# Point mutations in a minibinder against a plasmid stabilization system protein

The starting design is a 67-residue minibinder that lays two helices against a plasmid stabilization system protein from Chitinophagaceae, shown here as what may be a single domain. All structures and effects are computed predictions, and none has been checked by experiment.

Target sequence: MQYKIEIRPLAAMEIIEAYDWYQEQKSGLGAEFLAELDQFYDTLYRNPQTYSYYDKPVRQGKVNRFPYTVAYEIFDTTIVIYSVFMYRQNPDKKRIK

Starting binder sequence: QKEAIKSIIKKIRKALKNVKKILEKIIKVQKKGGKDSRKKLRKLYKKLNEAFEYFIKLVRELMKFMA

Predicted complex (target, then binder):
């Protein structure tokens, strides 16, 4: 079975904001963040049901080393990434009505 | 030498700028709305995913050189 991952605009924006922030902290740290996110993608490709439901049918898993959570849903062979947000707070989601 | 790394870094910066530009277009279409917005958003979502995958691929290539 071959899965396809689609990213929603919110999630893409959140990843880019995290990347920019980590690069400002230390050169190369943003690339490390994206490498861990890429590993998360590989896990989803192998078994998209790896992570538990947060709020059915939405699943949620943590990115290694970084305090970010990925929220996603499985639609047949398509995995849709809804958001990538910092674990300890959701200020951007509260501000988006 | 380090010419490959410099080339990839330049491509990453360009790819990131492109992703940001597509996101800005999506936000504008969402705010404007209208009857054509669903068709426009479908095209932009496709472009976003292609651009984002390319950006991630470049970062992956850079990490191989830094390993």
């Amino acid at each position: 079975m071959q899965y396809k991952i689609e990213i929603r605009p919110l999630a893409a924006m959140e990843i880019i904001e995290a990347y920019d922030w980590y690069q400002e902290q230390k050169s190369g740290l943003g690339a490390e963040f994206l490498a861990e996110l890429d590993q998360f993608y590989d896990t989803l490709y192998r078994n998209p049901q790896t992570y538990s439901y947060y709020d059915k049918p939405v699943r949620q898993g943590k990115v290694n080393r970084f305090p970010y959570t990925v929220a996603y849903e499985i639609f047949d062979t398509t995995i849709v990434i809804y958001s990538v947000f910092m674990y300890r707070q959701n200020p951007d989601k509260k501000r988006i009505k | 030498q380090k010419e490959a790394i410099k080339s990839i870094i330049k491509k990453i910066r360009k790819a990131l700028k492109n992703v940001k530009k597509i996101l800005e277009k999506i936000i504008k279409v969402q705010k404007k709305g209208g009857k054509d917005s669903r068709k426009k958003l479908r095209k932009l979502y496709k472009k976003l995913n292609e651009a984002f995958e390319y950006f991630i691929k470049l970062v992956r290539e850079l990490m191989k050189f830094m390993a």

Binder helix 1 runs along the target helix bearing Pro9, Ala12, Met13, Ile16 and Tyr19, and forms a salt bridge with target Asp20. Binder helix 2 stretches from the target's Ile7 strand and Arg8 loop, across that same helix, to another carrying Ala31, Leu34, Ala35 and Asp38. Each candidate is compared with the baseline, the best design up to that point. Mutations always refer to the binder.

## 1. p.Ala4Leu

Ala4, early in helix 1, has no steady contact with the target. Replacing it with leucine leaves computed binding about level, and the baseline stays. Leucine makes no lasting contact either, so its added hydrophobic surface probably has nothing on the target to cover.

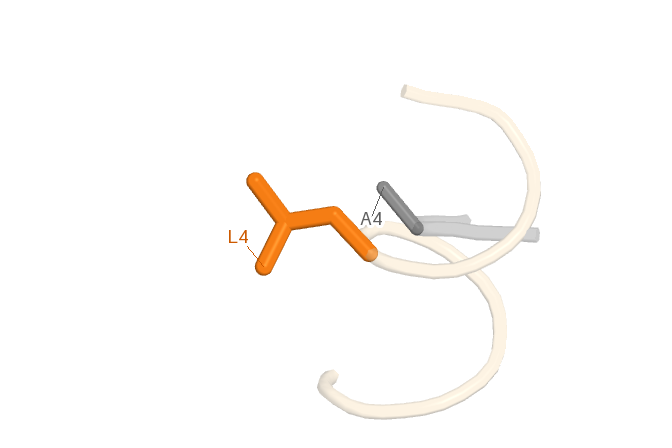
The p.Ala4Leu site, with no target residue near enough to draw; close-ups show old side chains in gray, new ones in orange and target residues in blue. The close-ups each come from a single predicted structure, whose polar contacts are dashed; a bond that most other predictions lack is treated as absent in the text.

## 2. p.Phe52Glu

Phe52 in helix 2 rests on target Ile7, Ala12 and Ile15. Glutamate here is predicted to destabilize the complex severely and is not kept. The candidate cannot be placed on the target with confidence, so its contacts are unknown. A likely cause is the cost of stripping water from a carboxylate to bury it among nonpolar side chains.

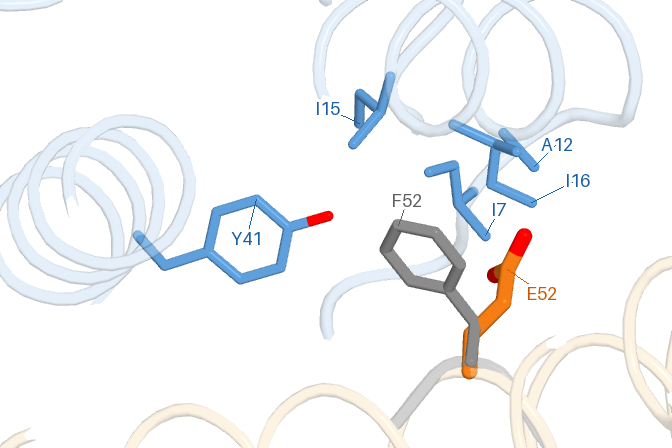
The p.Phe52Glu variant overlaid on the earlier pose, with target Ile7, Ala12, Ile15, Ile16 and Tyr41.

## 3. p.Tyr45Asp and p.Phe52Val

This candidate changes both Phe52 and Tyr45, a helix 2 residue lying against target Arg8 and Pro9. It is much less likely to bind, by the model, and is discarded. Asp45 forms a salt bridge with target Arg8 but leaves Pro9, while Val52 reaches only target Ile7. The new charge pair apparently cannot repay the lost packing, though each mutation's share is unknown.

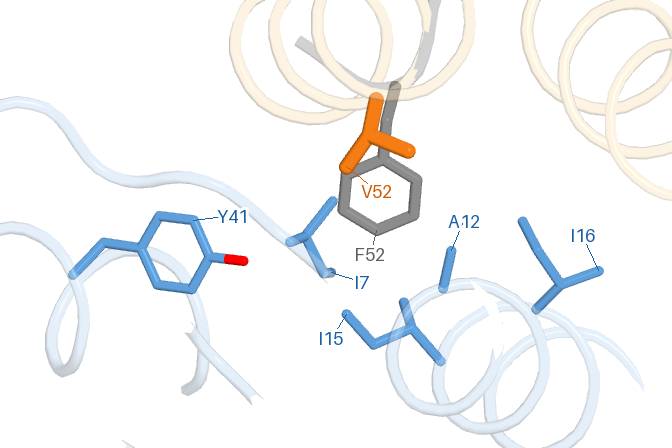
The p.Phe52Val site with target Ile7, Ala12, Ile15, Ile16 and Tyr41.

## 4. p.Ile56Met

Ile56 in helix 2 only grazes target Leu34 and Asp38. Methionine is predicted to strengthen binding, and this candidate becomes the baseline. Met56 settles against both residues, probably because its longer, unbranched side chain spans a gap that isoleucine leaves open.

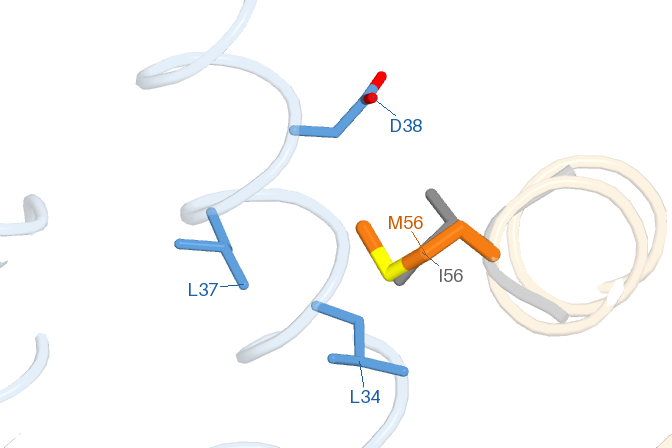
The p.Ile56Met site with target Leu34, Leu37 and Asp38.

## 5. p.Tyr45Trp and p.Met56Val

Tyr45 covers target Arg8 and Pro9, and Met56 covers target Leu34 and Asp38. With tryptophan and valine in their places, computed binding goes down and the baseline holds. Trp45 keeps Arg8 and hydrogen-bonds to the target Ile7 backbone but loses Pro9; Val56 has no steady contact. Binder Phe52 gains target Ile16, while binder Asn49 and Arg60 lose packing against target Glu6 and Asp38, respectively. Shortening residue 56 plausibly contributes, but tryptophan may too.

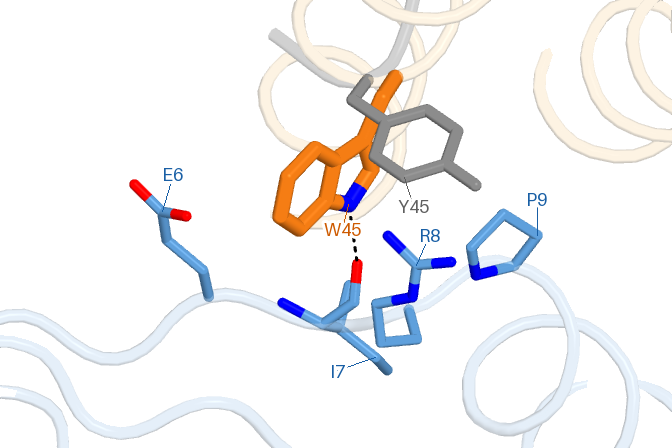
The p.Tyr45Trp site with target Glu6, Ile7, Arg8 and Pro9.

## 6. p.Phe52Asn

Asparagine replaces the ring that sits on target Ile7, Ala12 and Ile15. The mutation is computed to be unfavorable and is dropped. Asn52 merely brushes Ile7, suggesting that a short, polar side chain serves this hydrophobic patch poorly even without a charge.

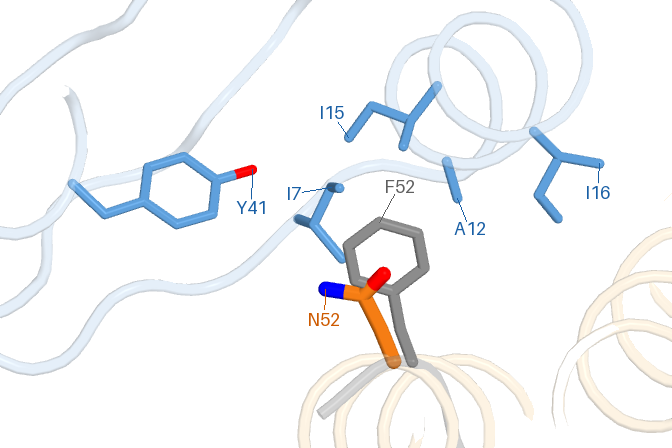
The p.Phe52Asn site with target Ile7, Ala12, Ile15, Ile16 and Tyr41.

## 7. p.Val19Asp and p.Phe52Tyr

Val19 in helix 1 touches target Ile16, and Phe52 occupies the neighboring hydrophobic patch. Together these mutations are predicted to weaken binding, so neither is retained. Asp19 still meets Ile16, now setting a charge against hydrocarbon. Tyr52 keeps target Ile7 and Ile15 and hydrogen-bonds to target Tyr41, but loses Ala12. Either added polar group could be responsible.

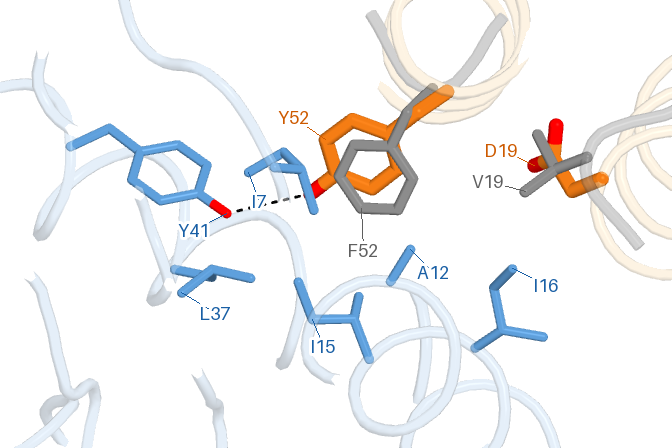
The p.Phe52Tyr and p.Val19Asp sites with target Ile7, Ala12, Ile15, Ile16, Leu37 and Tyr41.

## 8. p.Leu23Ile and p.Met63Gly

Leu23 in helix 1 contacts target Pro9, Ala12 and Met13, while Met63, late in helix 2, contacts target Ala31. The pair is computed to be roughly neutral and is not adopted. Ile23 preserves leucine's contacts, and Gly63 makes none that persist. Binder Ile12 gains target Tyr19 as binder Leu48 loses target Ala12. The Met63 contact may be dispensable, unless the changes offset each other.

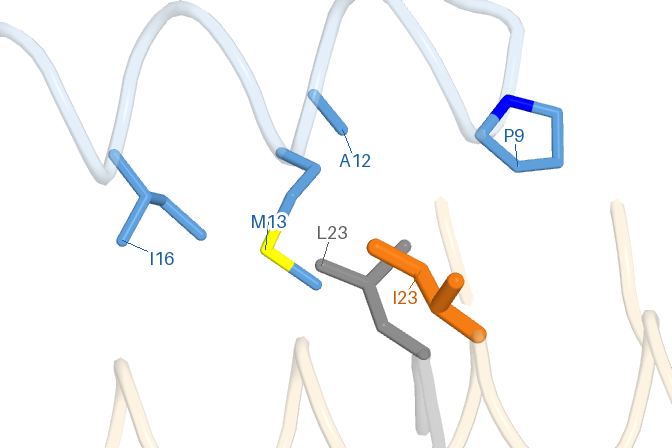
The p.Leu23Ile site with target Pro9, Ala12, Met13 and Ile16.

## 9. p.Lys20Gln and p.Asn49Glu

Lys20 in helix 1 lies on target Ile16 and pairs with target Asp20. Asn49 in helix 2 touches target Glu6 and hydrogen-bonds to the target Ile7 backbone. Computed binding falls sharply with these mutations, and the baseline stands. Gln20 keeps Ile16 but loses the salt bridge; Glu49 keeps asparagine's contacts but brings a like charge close to Glu6. Binder Ile12 gains target Tyr19. Both mutations make the binder more negative beside acidic target residues, which probably explains their joint cost.

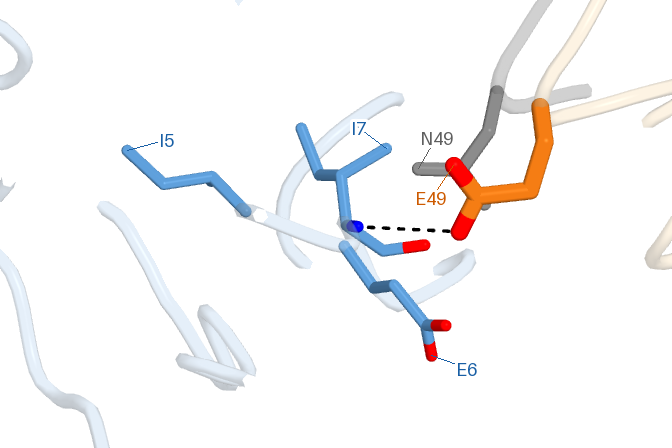
The p.Asn49Glu site with target Ile5, Glu6 and Ile7.

## 10. p.Ile12Val

Ile12 in helix 1 makes only glancing contact with target Tyr19. The valine candidate is about as likely to bind, by the model, and the baseline is unchanged. Val12 skims the same ring, so the deleted carbon seems to contribute little.

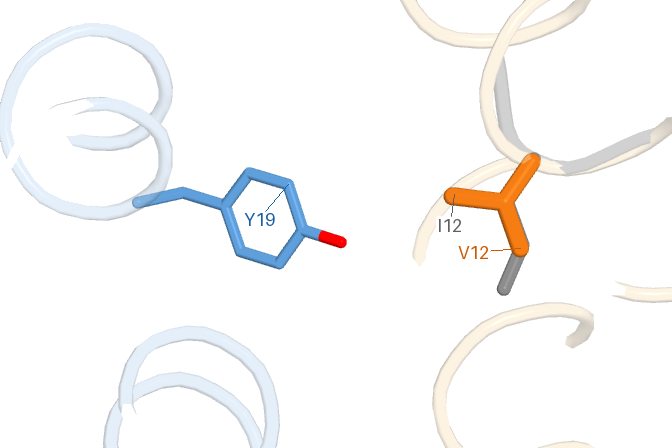
The p.Ile12Val site with target Tyr19.

## 11. p.Leu16Tyr

Leu16 in helix 1 sits against target Ile16 and Tyr19. Tyrosine is predicted to destabilize the complex and is not carried forward. Tyr16 retains both partners and adds packing and a hydrogen bond to target Asp20, while binder Phe52 and Phe55 gain target Ile16. However, binder Lys20 loses its salt bridge to Asp20. The bulky ring may displace an interaction worth more than those it adds.

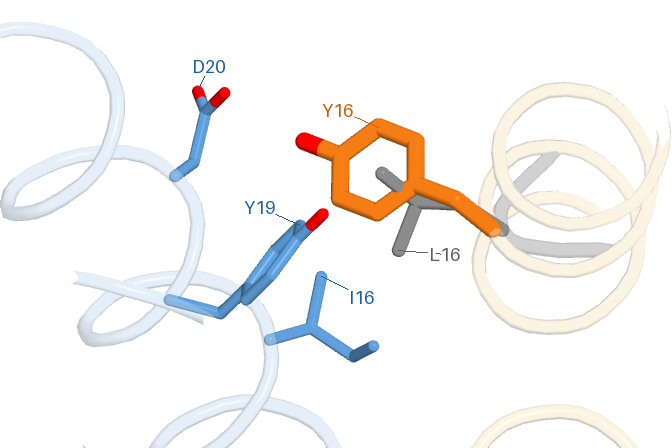
The p.Leu16Tyr site with target Ile16, Tyr19 and Asp20.

## 12. p.Ile26Trp and p.Asn49Leu

Ile26 in helix 1 touches target Pro9, and Asn49 meets target Glu6 and the Ile7 backbone. This combination is computed to be unfavorable and is set aside. Trp26 stays on Pro9 without finding new partners. Leu49 lies against Glu6 and Ile7, but its side chain cannot hydrogen-bond, and binder Tyr45 bonds to that backbone instead. Losing asparagine's bond may matter, although tryptophan's bulk is not excluded.

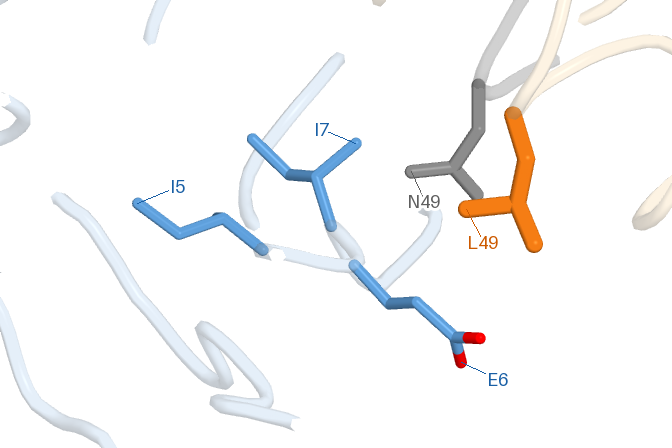
The p.Asn49Leu site with target Ile5, Glu6 and Ile7.

## 13. p.Lys20Arg and p.Leu48His

Lys20 contacts target Ile16 and Asp20, and Leu48 in helix 2 rests on target Pro9 and Ala12. The two mutations are predicted to weaken binding greatly, leaving the baseline in place. No reliable binding arrangement emerges. Since arginine conserves the charge, a polar histidine on a nonpolar surface is the likelier cause, but this remains an inference.

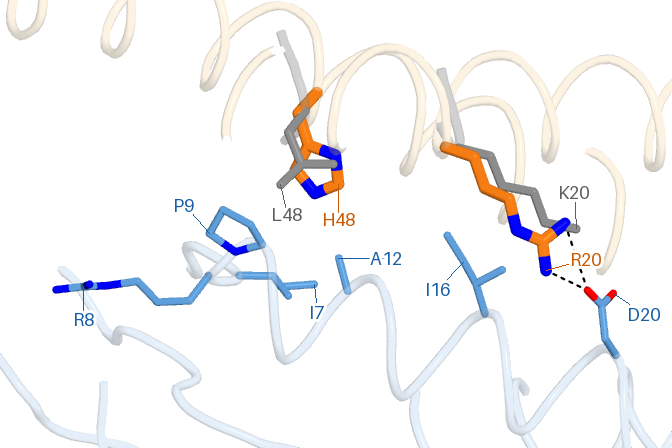
The p.Lys20Arg and p.Leu48His sites with target Ile7, Arg8, Pro9, Ala12, Ile16 and Asp20.

## 14. p.Tyr45Phe and p.Phe55Tyr

One hydroxyl is removed from Tyr45, beside target Arg8 and Pro9, and another is added to Phe55, which lies in helix 2 against target Tyr19 and Leu34. The candidate is far less likely to bind, by the model, and is dropped. Phe45 keeps its partners, whereas Tyr55 loses Tyr19. Binder Ile26 also loses target Pro9, and binder Leu48 loses target Ala12. A poorly accommodated hydroxyl at 55 might shift the binder, but these contacts do not settle the cause.

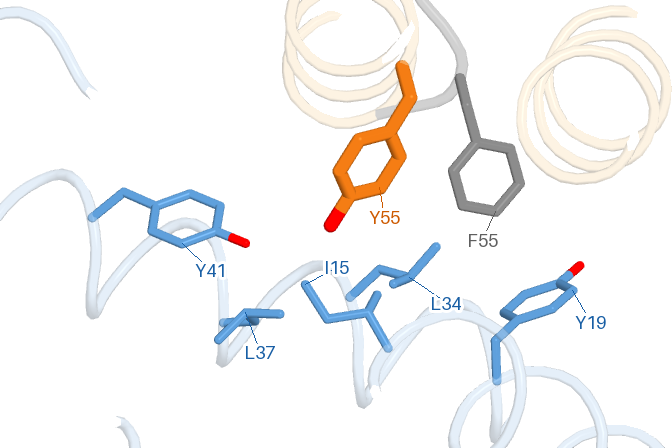
The p.Phe55Tyr site with target Ile15, Tyr19, Leu34, Leu37 and Tyr41.

## 15. p.Arg13Ala and p.Phe55Leu

Arg13 in helix 1 has no persistent target contact, while Phe55 touches target Tyr19 and Leu34. Computed binding goes up, and both mutations join Met56 in the baseline. Ala13 also stays clear of the target, Leu55 only brushes Leu34, and binder Val59 gains target Ala35. The contacts do not readily explain the gain. A smaller residue at 55 may let helix 2 settle better, or alanine may favor the helix 1 fold.

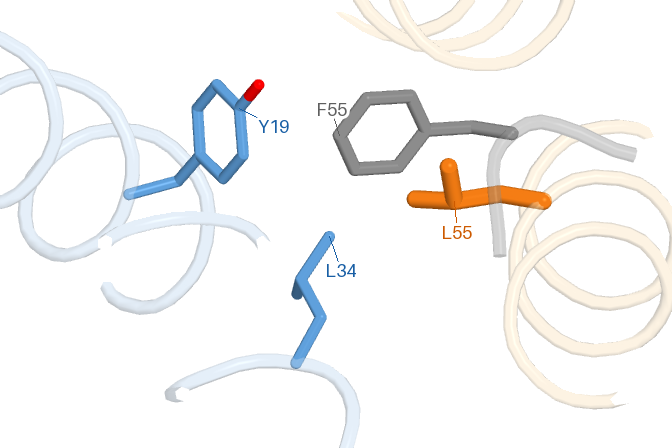
The p.Phe55Leu site with target Tyr19 and Leu34.

## 16. p.Phe65Ala

Phe65, near the end of helix 2, makes no steady contact with the target. Alanine is predicted neither to strengthen nor to weaken binding appreciably, and the baseline keeps phenylalanine. Ala65 is likewise out of contact, consistent with a position outside the interface.

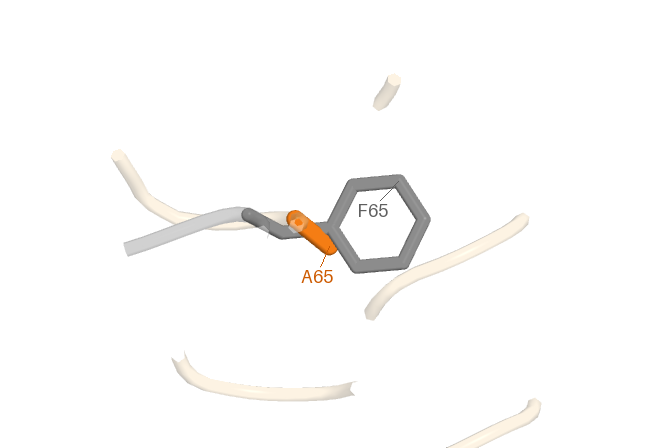
The p.Phe65Ala site, with no target residue near enough to draw.

## 17. p.Arg60Ile

Arg60 in helix 2 lies against target Asp38 and forms a salt bridge with it. The isoleucine mutation is computed to be unfavorable and is not kept. Ile60 still touches Asp38 but cannot pair with its carboxylate, suggesting that charge matters here beyond simple contact.

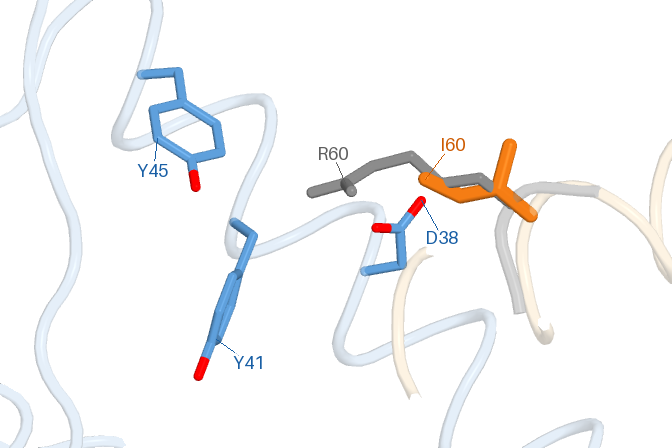
The p.Arg60Ile site with target Asp38, Tyr41 and Tyr45.

## 18. p.Leu48Ala

Leu48 covers target Pro9 and Ala12. Trimming it to alanine is predicted to destabilize the complex strongly, so leucine stays. Ala48 has no steady contact, and binder Val59, farther along the helix, loses target Ala35. The binder probably needs a sizable nonpolar side chain to fill the space above these small target residues.

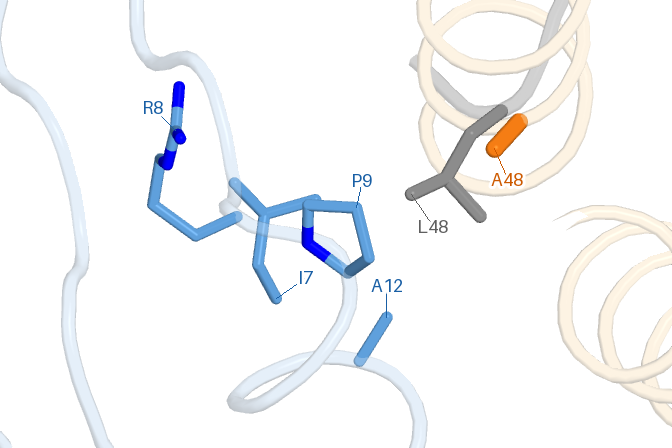
The p.Leu48Ala site with target Ile7, Arg8, Pro9 and Ala12.

## 19. p.Leu16Ala and p.Phe52Met

In the current baseline, Leu16 touches target Tyr19, and Phe52 rests on target Ile7, Ala12 and Ile15. This candidate is more likely to bind, by the model, and becomes the baseline. Ala16 and Met52 keep the same partners, so the contacts alone do not explain the gain. Flexible methionine may fit the patch more closely, or alanine may relieve crowding; neither can be credited separately.

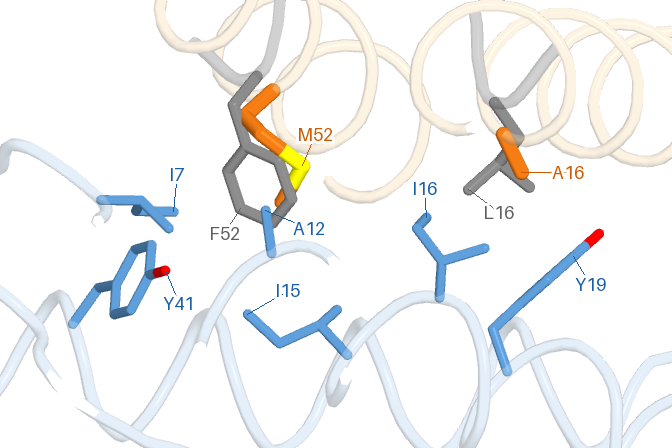
The p.Phe52Met and p.Leu16Ala sites with target Ile7, Ala12, Ile15, Ile16, Tyr19 and Tyr41.

## The resulting design

The best design is candidate 19, which carries p.Arg13Ala, p.Leu16Ala, p.Phe52Met, p.Phe55Leu and p.Ile56Met. It is predicted to bind much more strongly than the starting design, and its interface is modelled with confidence.

Final binder sequence: QKEAIKSIIKKIAKAAKNVKKILEKIIKVQKKGGKDSRKKLRKLYKKLNEAMEYLMKLVRELMKFMA

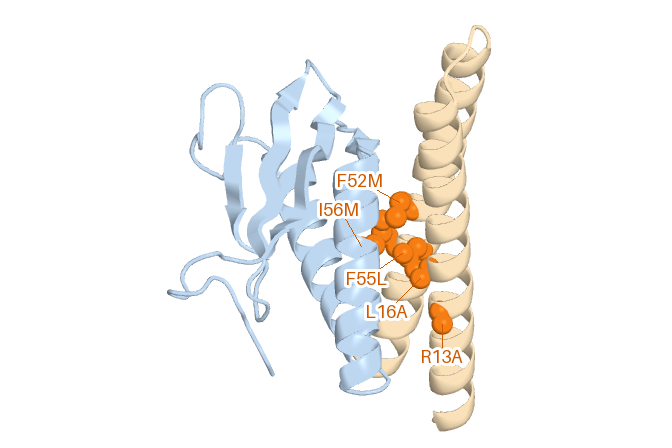
The final complex, with the target in pale blue, the binder in pale orange and side chains that differ from the start as orange spheres.

## What the target wants from a binder

The predictions favor a hydrophobic core built on helix 2. Binder position 48 needs leucine-like bulk over target Pro9 and Ala12. Position 52 needs a nonpolar side chain long enough to span target Ile7, Ala12 and Ile15, such as methionine or phenylalanine. Position 56 favors methionine, which finally lies against target Leu37, Asp38 and Tyr41. Binder Val19, Leu23, Ile26, Tyr45, Leu55, Val59 and Met63 extend this surface, though their individual contributions are not isolated.

Around the core, the predictions favor positive charges facing the target's acids: binder Arg60 at target Asp38 and, less directly shown, binder Lys20 at target Asp20. Binder Asn49 supplies a neutral hydrogen-bonding partner for the target Ile7 backbone. The best design has smaller side chains at binder positions 16 and 55, each introduced alongside another mutation, while the changes tried at 4, 12 and 65 make little difference.

The predictions argue against short or polar residues at binder positions 48 and 52, tyrosine at 16 and, with less certainty, tyrosine at 55 or a negative charge near target Glu6. They do not reward a new hydrogen bond or salt bridge in candidates that give up core packing or an existing charge pair.